The binder covers a broad surface of helices, strands and loops on a putative ABC transporter ATP-binding protein from Austwickia. Aromatic and aliphatic side chains lie there among many arginines and a few acidic residues.

Target sequence: MSITVKNLEYSFPRTRKARKLSSGALVVHELAISQGSWIHLTGDNGSGKSTLIKLILGILRPDSGSILVLGQDAYRKRRKLMRDTGVVWGHRSTLWWDASTEDALRALNAMYRSSDAHALHLQQELVQRLGTQDFMSRPIRTLSLGQRQRVEILAALSHAPSRIFLDEPFVGLDKSGVESVKATLEELFADATVIIVDHEASVPTRCNRVDMSDLAIRSTGEGRLA

Starting binder, a minibinder of 86 residues: DDDDDIEELVDSFDEFVFEDFPDNDNLMLFLILFFDYLLEFVEDGTSKEDFEEVLKTFRKYARSNLDEDTYKEIWDFIDKLFKLKQ

Backbone model:
């Protein structure tokens, strides 16, 4: 089992710099994802999809319950597990804004320990399949939305992760771009565990649908007043 | 002892990252990976070329995307880490 969640509770939000307060908690009784499974995670905005992903990644600490990734506690082992994990976030990012894709990838390769000959061969294949070769040396701030999205996907996959989380990965891509990403995942990452959040029409057909309403309850903290 | 102090520093860094960058998930991920990379440098050494490349890219990002106080705070964590290993 790649990912196991049991009796999870997490209270929103916990930032001192955020002015808005979101009351309530994410509660997940049970979730189990087999290695090599491809999941289309669905649910309304605000249902906790991104929060659940962050908890599985070990970025957020649960208030109670357990999250195991390959039998290891996700929060305590987050650094080791992150090295074998690729993530694409669905909202705007300014990371690497003044860097080129080449510079960003070089830094990421160092941090992921992915500079061997096999990793470099994979990266060349990804550059070709994602069509990034013509802008690898340009500052990322000069790229179009679609070009940035292809760079984000390239960066997330270049270390050959066995767990892949894609939150709205197809934003800014035309139809051929979407098909290129899907083909890349199916041909080069077929055995990876994949969780995708996006519109159903864009998601690979091999994905099994899992809806947040079947997994989780988001409490407002107000109780029933009517 | 020194291992407990490092663990406390790591936890403090992660809390700082989670509190200061709740809406910038790529920066949050980068900072956690970056600090993890520095931890390995102090244990067994990472190639100086790889370390310099990571630092160069971090500085490029910081110039464009971090306010000066936040950049200083991250650097204070880096300084504390290297100080604990002296």
């Amino acid at each position: 089992m790649s990912i196991t969640v049991k009796n999870l509770e997490y209270s929103f939000p916990r930032t001192r710099k955020a002015r808005k307060l979101s009351s309530g908690a994410l509660v997940v009784h049970e979730l189990a994802i087999s290695q090599g499974s491809w999941i289309h995670l669905t649910g309304d905005n605000g249902s906790g999809k991104s929060t659940l992903i962050k908890l599985i990644l070990g970025i957020l600490r649960p208030d109670s319950g357990s999250i195991l990734v390959l039998g290891q506690d996700a929060y305590r082992k987050r650094r080791k597990l992150m090295r074998d994990t690729g993530v694409v976030w669905g909202h705007r990012s300014t990371l690497w804004w003044d860097a080129s894709t080449e510079d960003a990838l070089r830094a990421l390769n160092a941090m992921y320990r992915s500079s061997d000959a096999h990793a470099l061969h994979l990266q060349q294949e990804l550059v070709q399949r994602l069509g990034t070769q013509d802008f690898m040396s340009r500052p990322i701030r000069t790229l179009s939305l679609g070009q940035r999205q292809r760079v984000e996907i390239l960066a997330a996959l270049s270390h050959a992760p066995s767990r892949i989380f894609l939150d709205e990965p197809f934003v800014g891509l035309d139809k051929s771009g979407v098909e290129s990403v899907k083909a890349t995942l199916e041909e080069l990452f077929a055995d990876a565990t994949v969780i995708i959040v996006d519109h159903e029409a864009s998601v690979p057909t091999r994905c099994n649908r899992v809806d947040m309403s079947d997994l989780a309850i988001r409490s407002t903290g107000e109780g029933r007043l009517a | 002892d020194d291992d407990d102090d490092i663990e406390e520093l790591v936890d403090s860094f992660d809390e700082f990252v989670f509190e200061d960058f709740p809406d910038n998930d790529n920066l949050m991920l980068f900072l956690i990976l970056f600090f993890d990379y520095l931890l390995e440098f102090v244990e067994d050494g990472t190639s100086k070329e790889d370390f310099e490349e990571v630092l160069k890219t971090f500085r490029k990002y910081a110039r464009s995307n971090l306010d000066e106080d936040t950049y200083k705070e991250i650097w204070d964590f880096i300084d504390k880490l290297f100080k604990l290993k002296q």

The binder meets this surface with three helices, and all replacements are made in the binder. Every structure here is a prediction, and every statement about binding is inferred from those structures, with nothing measured.

## Design 1

With D20A + L39D, predicted binding is essentially unchanged from the start. Binder position 20 has no steady contact as either residue, and D39 gives up only a marginal touch on target R79. Neither replacement is kept.

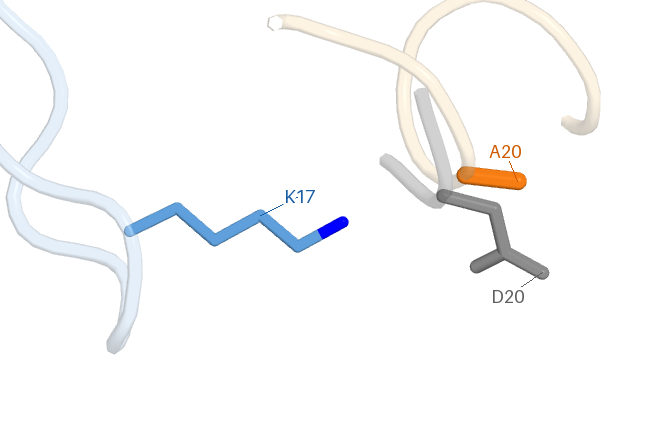
D20A near target K17, with the old side chain in gray, the new one in orange and target residues in blue. Throughout, dashed lines are the polar contacts of just the one model drawn; only those that persist from model to model count as bonds in the text.

## Design 2

V10L + L33E + E53D is predicted to bind more weakly than the start. Binder L10 settles against target R79, but E33 brings a carboxylate against target M82 and Y112, and the shorter D53 loses the salt bridge to target R106. Either the charge in nonpolar surroundings or the broken ion pair could be responsible.

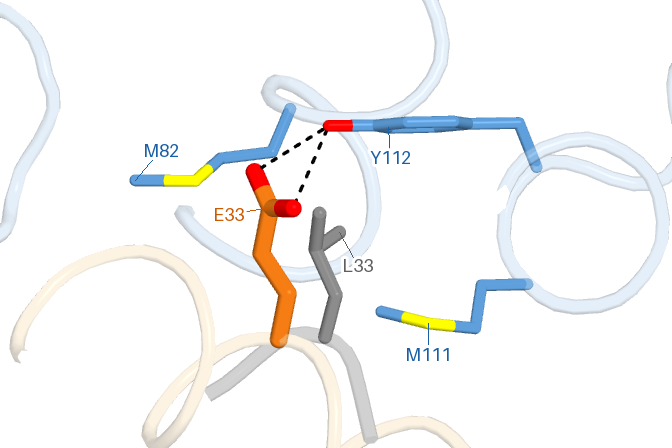
L33E with target M82, M111 and Y112.

## Design 3

For L29Y + Y37F, the predicted effect is positive. In the binder's second helix, L29 rests only on target M82, whereas Y29 reaches I59, V87 and W89 as well. F37 keeps the tyrosine's contacts with target A110, M111 and R113. The fuller packing of the ring at 29 is the likelier cause, although the two are not tested apart. This becomes the best design so far.

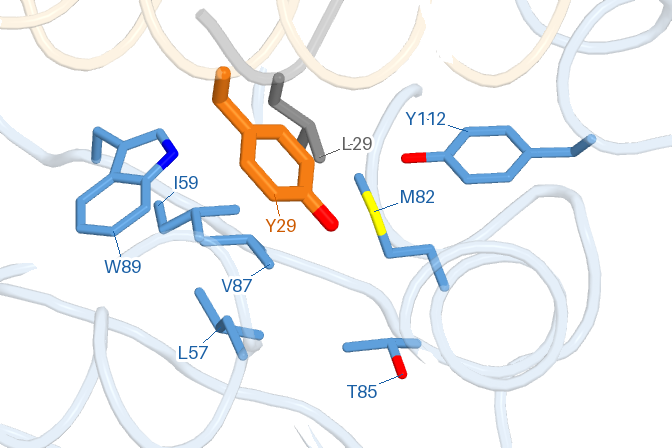
L29Y among target residues including I59, M82, V87 and W89.

## Design 4

N24R + L39V + T57N leaves predicted binding about level with design 3. Binder R24 finds no steady partner, and V39 lies on target R79 as the leucine does. N57 keeps target A107 but lets go of W96, suggesting that the threonine's contact there contributes little. The set is dropped.

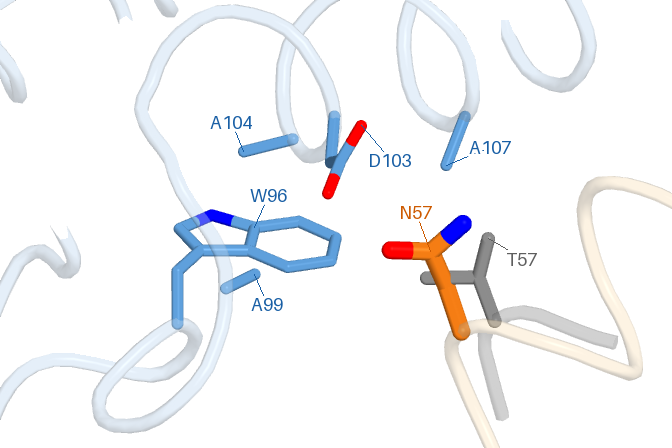
T57N with target W96, A99, D103, A104 and A107.

## Design 5

Predicted affinity falls with E15V + N24L + D36Y, relative to design 3. Binder position 15 stays out of contact, and L24 gains packing on target I59 and W89. Y36 hydrogen-bonds to target R78 and lies against R78, R79 and M82, but forfeits the aspartate's salt bridge to R78. Binder D11 and D25 also lose salt bridges, so the added packing may fail to repay the lost charge pairing.

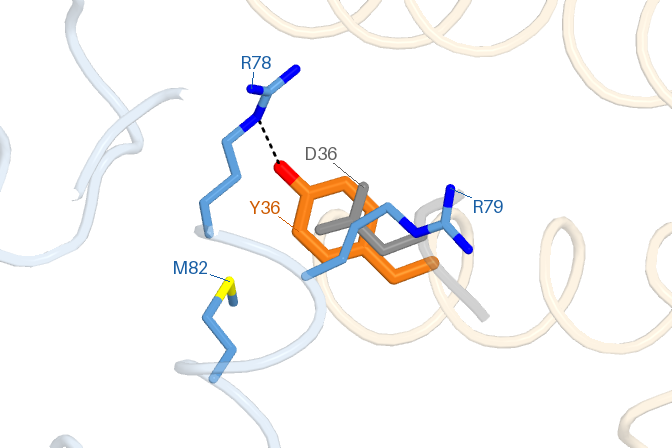
D36Y with target R78, R79 and M82.

## Design 6

D25G + L39F has a negative predicted effect against design 3. Glycine removes the binder's salt bridge to target K54 and most of its contact with W89, while F39 simply takes the leucine's place on target R79. Binder E43 also loses its salt bridge to R79. The cost cannot be assigned to either replacement alone.

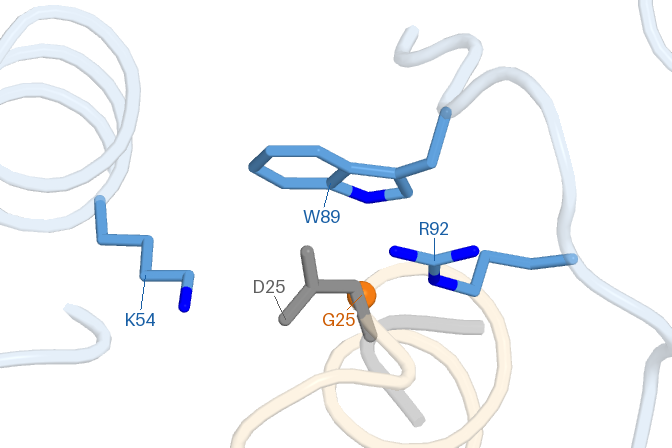
D25G with target K54, W89 and R92.

## Design 7

With M28F + Y29E, predicted affinity drops far below that of design 3. Binder F28 retains target I59 but loses K54. Of the tyrosine's four partners, target I59, M82, V87 and W89, E29 keeps only V87. A carboxylate is costly to strip of water and covers less surface than a ring, which probably accounts for much of the decline.

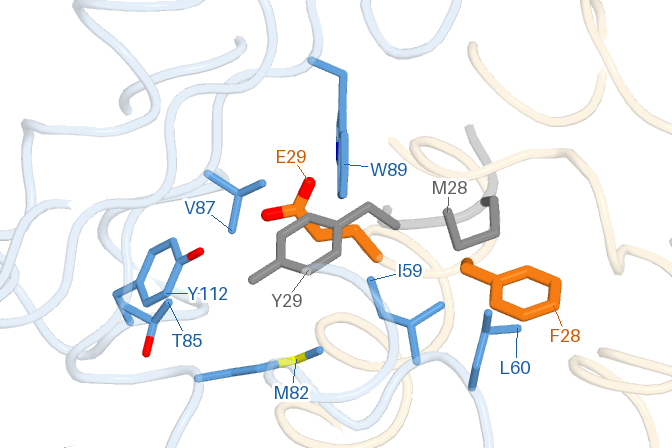
Y29E and M28F with target residues including I59, M82, V87 and W89.

## Design 8

N24L + Y29R + D50L is predicted to bind much more weakly than design 3. Binder R29 touches target M82 and V87 and hydrogen-bonds to Y112, but abandons I59 and W89, and the whole binder shifts on the target. L24 has no steady contact, and L50 meets target A110 as the aspartate does. Taken with design 7, this suggests that the site around binder position 29 accepts neither charge well.

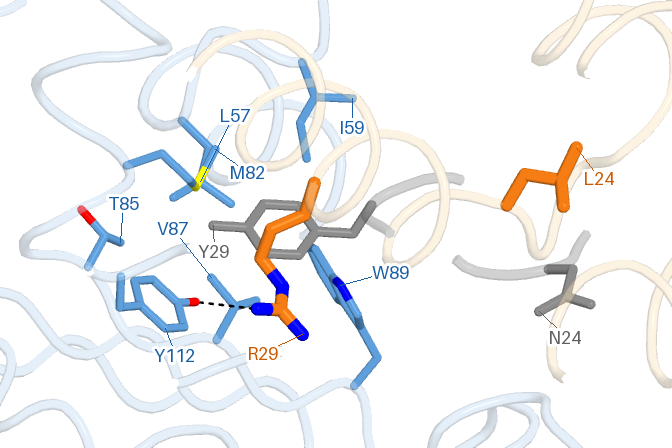
Y29R and N24L with target residues including I59, M82, W89 and Y112.

## Design 9

Predicted binding is improved over design 3 by P22F + T57F. In the binder's third helix, T57 touches target W96 and A107, and F57 extends this to A99, D103 and A104. Small alanine side chains leave room for a ring, which can cover surface that neither threonine nor asparagine reaches. Binder position 22 has no steady contact before or after, so F57 is the more plausible source of the gain. Both are carried forward in the best design so far.

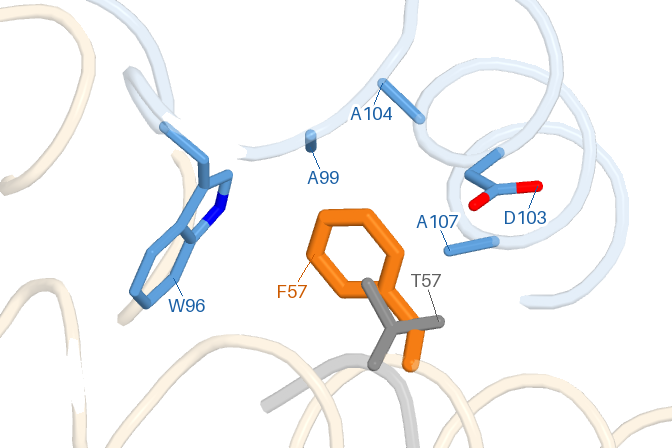
T57F with target W96, A99, D103, A104 and A107.

## Design 10

Adding D14M + F18E + E40D to design 9 makes predicted affinity rise. Binder M14 trades a salt bridge with target R78 for packing on I59, Y75 and R78, a mixed surface suited to a flexible nonpolar chain. E18 stays on target L60 and adds packing and a hydrogen bond with Y10. D40 keeps the salt bridges to target R83 and R113 and adds R79.

The binder's F22 now also lies on target Y10 and P13, with a backbone hydrogen bond to K54. Any of these changes may contribute, and all three replacements enter the best design so far.

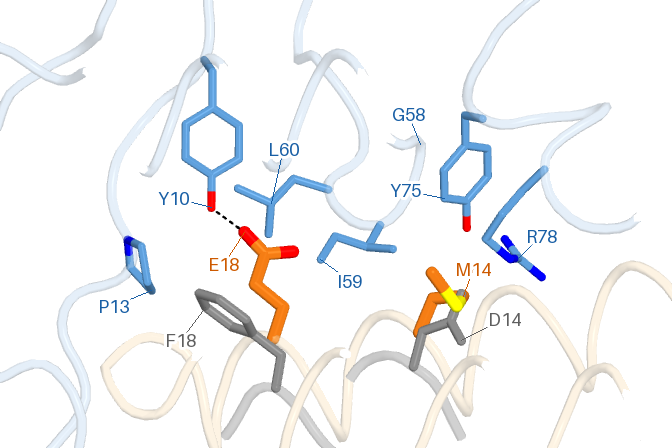
F18E and D14M with target residues including Y10, I59, L60, Y75 and R78.

## Design 11

The predicted effect of E7P + D36R on design 10 is strongly negative. Proline removes the binder's salt bridge to target R76 and may disturb the first helix, where D11 also loses its bonds to target R61 and Y75. R36 gains a hydrogen bond to the backbone of target M111, but loses the R78 salt bridge and puts positive charge near R83. Removing two acids and adding a base probably conflicts with this arginine-rich region.

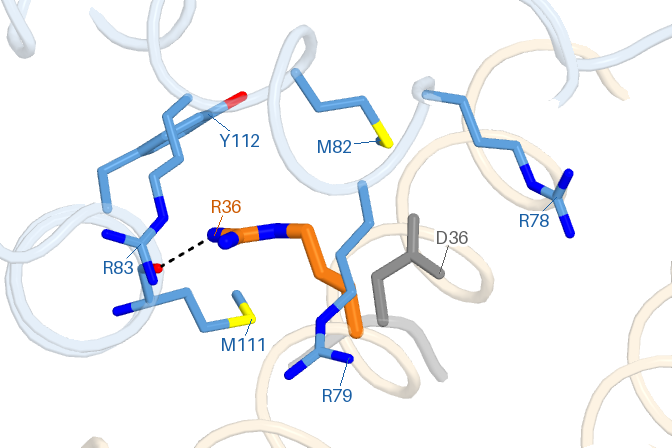
D36R with target residues including R78, R79, R83 and M111.

## Design 12

D25G + N26Q makes no clear difference to the predicted binding of design 10. The binder again loses its salt bridge to target K54, but also sheds a negative charge close to target D167. Q26 stays on target W89, adds S93 and exchanges a hydrogen bond to the H91 backbone for one to E152. These effects may offset one another, and the glycine shared with design 6 evidently need not bring a net loss. Neither replacement is retained.

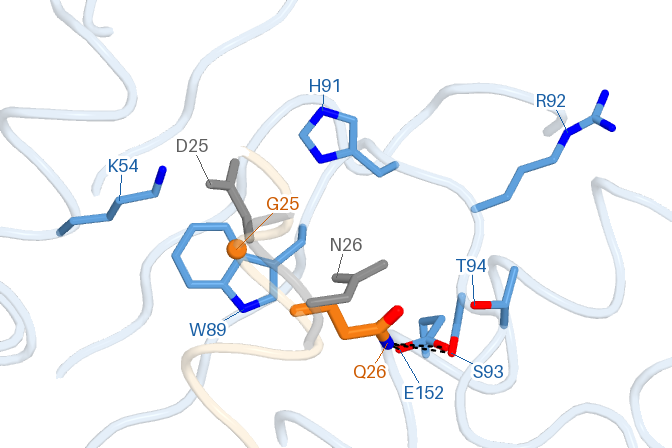
N26Q and D25G with target residues including K54, W89, H91 and E152.

## Design 13

M14E + V54W reduces predicted binding relative to design 10. Binder E14 restores a salt bridge to target R78 and hydrogen-bonds to Y75, but leaves I59. W54, despite its size, touches only target A107, where valine also reaches M111. Both give up a nonpolar contact, and the tryptophan may be too bulky to sit well.

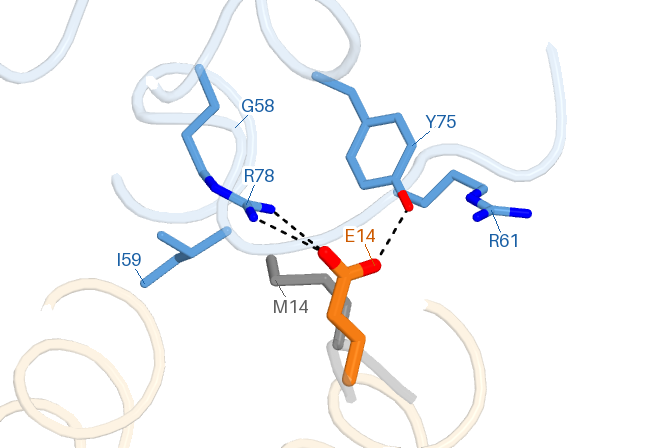
M14E with target residues including I59, Y75 and R78.

## Design 14

Under L39Q + N65I, predicted affinity stays near that of design 10. Binder Q39 adds a hydrogen bond to target R79, and I65 turns a glancing touch on target T94 and L95 into packing. Binder K60 meanwhile loses its salt bridge to target D103, and gains and losses may balance. The pair is set aside.

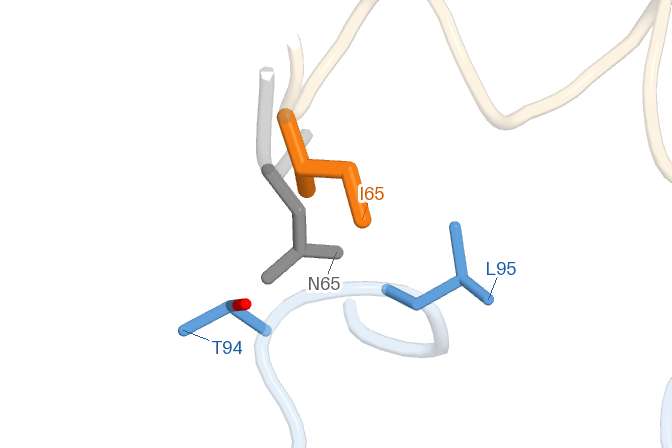
N65I with target T94 and L95.

## Design 15

L27I + L39Q is predicted to bind about as tightly as design 10 and is not kept. Binder I27 reaches target S93, T94 and L95, where the leucine has no steady contact, and Q39 rests on target R79 without the hydrogen bond. Once again, extra packing on the target's L95 loop yields no net benefit.

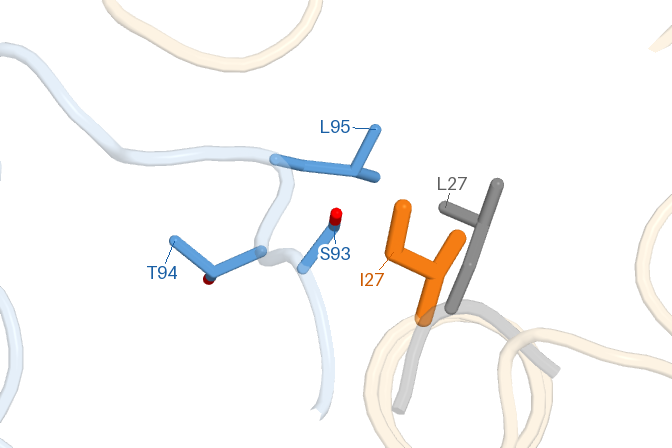
L27I with target S93, T94 and L95.

## Design 16

With D11E + N26Q + F30N, the predicted effect on design 10 is neutral. Binder E11 holds target R61 and Y75 but loses R76, while Q26 hydrogen-bonds to target R148 and E152. N30 contacts target L95 and W96 in place of the phenylalanine's M111. The contacts do not settle why losing a ring is tolerated, though the new hydrogen bonds may compensate. Design 10 remains the best design so far.

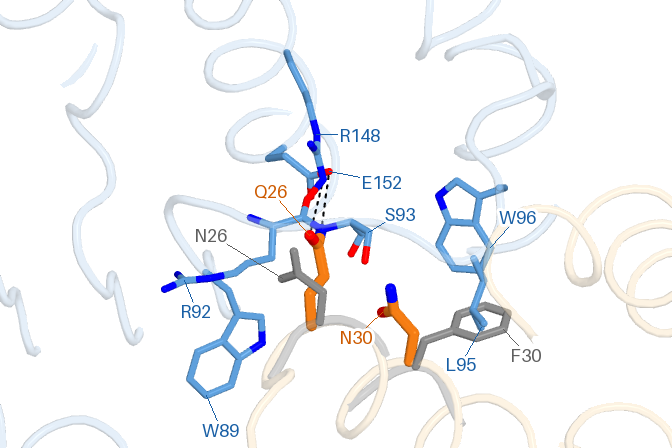
N26Q and F30N with target residues including L95, W96, R148 and E152.

## Design 17

Y61H + S64Y leaves predicted binding practically unchanged from design 10. Binder H61 gives up the tyrosine's packing on target L95 and W96 for D98 and A99, and forms a hydrogen bond to D98. Y64 loses the serine's hydrogen bond to that same aspartate and only grazes it. One donor appears to stand in for another, and neither replacement is adopted.

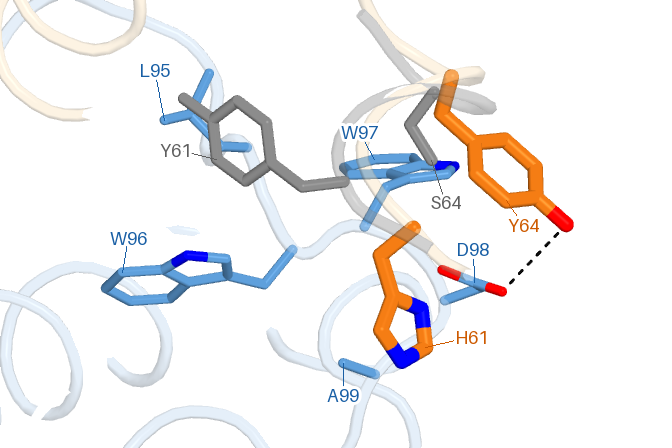
Y61H and S64Y with target residues including L95, W96, D98 and A99.

## The resulting binder

The best overall is design 10, which carries D14M + F18E + P22F + L29Y + Y37F + E40D + T57F. It is predicted to bind much more tightly than the start, and its interface is modelled with confidence.

Final sequence: DDDDDIEELVDSFMEFVEEDFFDNDNLMYFLILFFDFLLDFVEDGTSKEDFEEVLKFFRKYARSNLDEDTYKEIWDFIDKLFKLKQ

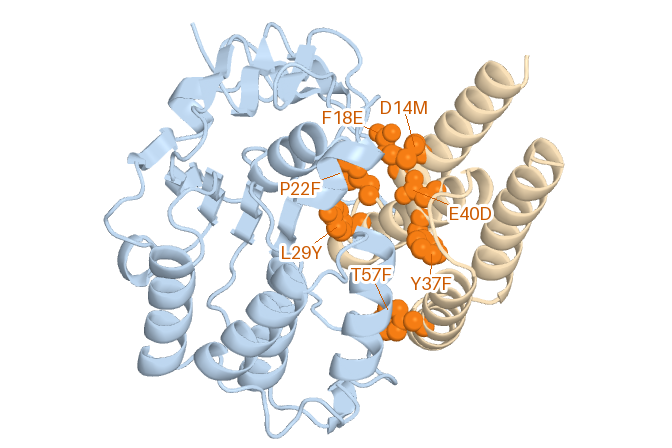
The final complex, with the target in pale blue, the binder in pale orange and side chains that differ from the start as orange spheres.

## What the target favors

The predictions favor aromatic rings at two binder positions: Y29 against target L57, I59, M82, V87 and W89, and F57 against target W96 and the nearby alanines. Nonpolar side chains support them, with binder M14 on target I59 and Y75, and binder L33, F37 and V54 around target M111. Binder E18 and F22 together cover target Y10 and L60.

Along the target's arginines, the predictions favor acids: binder E7 and D11 toward R76 and R61, D36 toward R78, and D40 toward R79, R83 and R113. Binder positions 26, 27, 61, 64 and 65 tolerate the alternatives tried, as does 39 in most combinations, without a predicted gain.

The changes to avoid are charge at binder position 29, acids at 14 or 33, loss of the acid at 36, proline at 7 and a bulky ring at 54. Each appears only alongside other replacements, so these cautions are inferences. The strongest concerns position 29, where designs with either charge show a large fall in predicted affinity.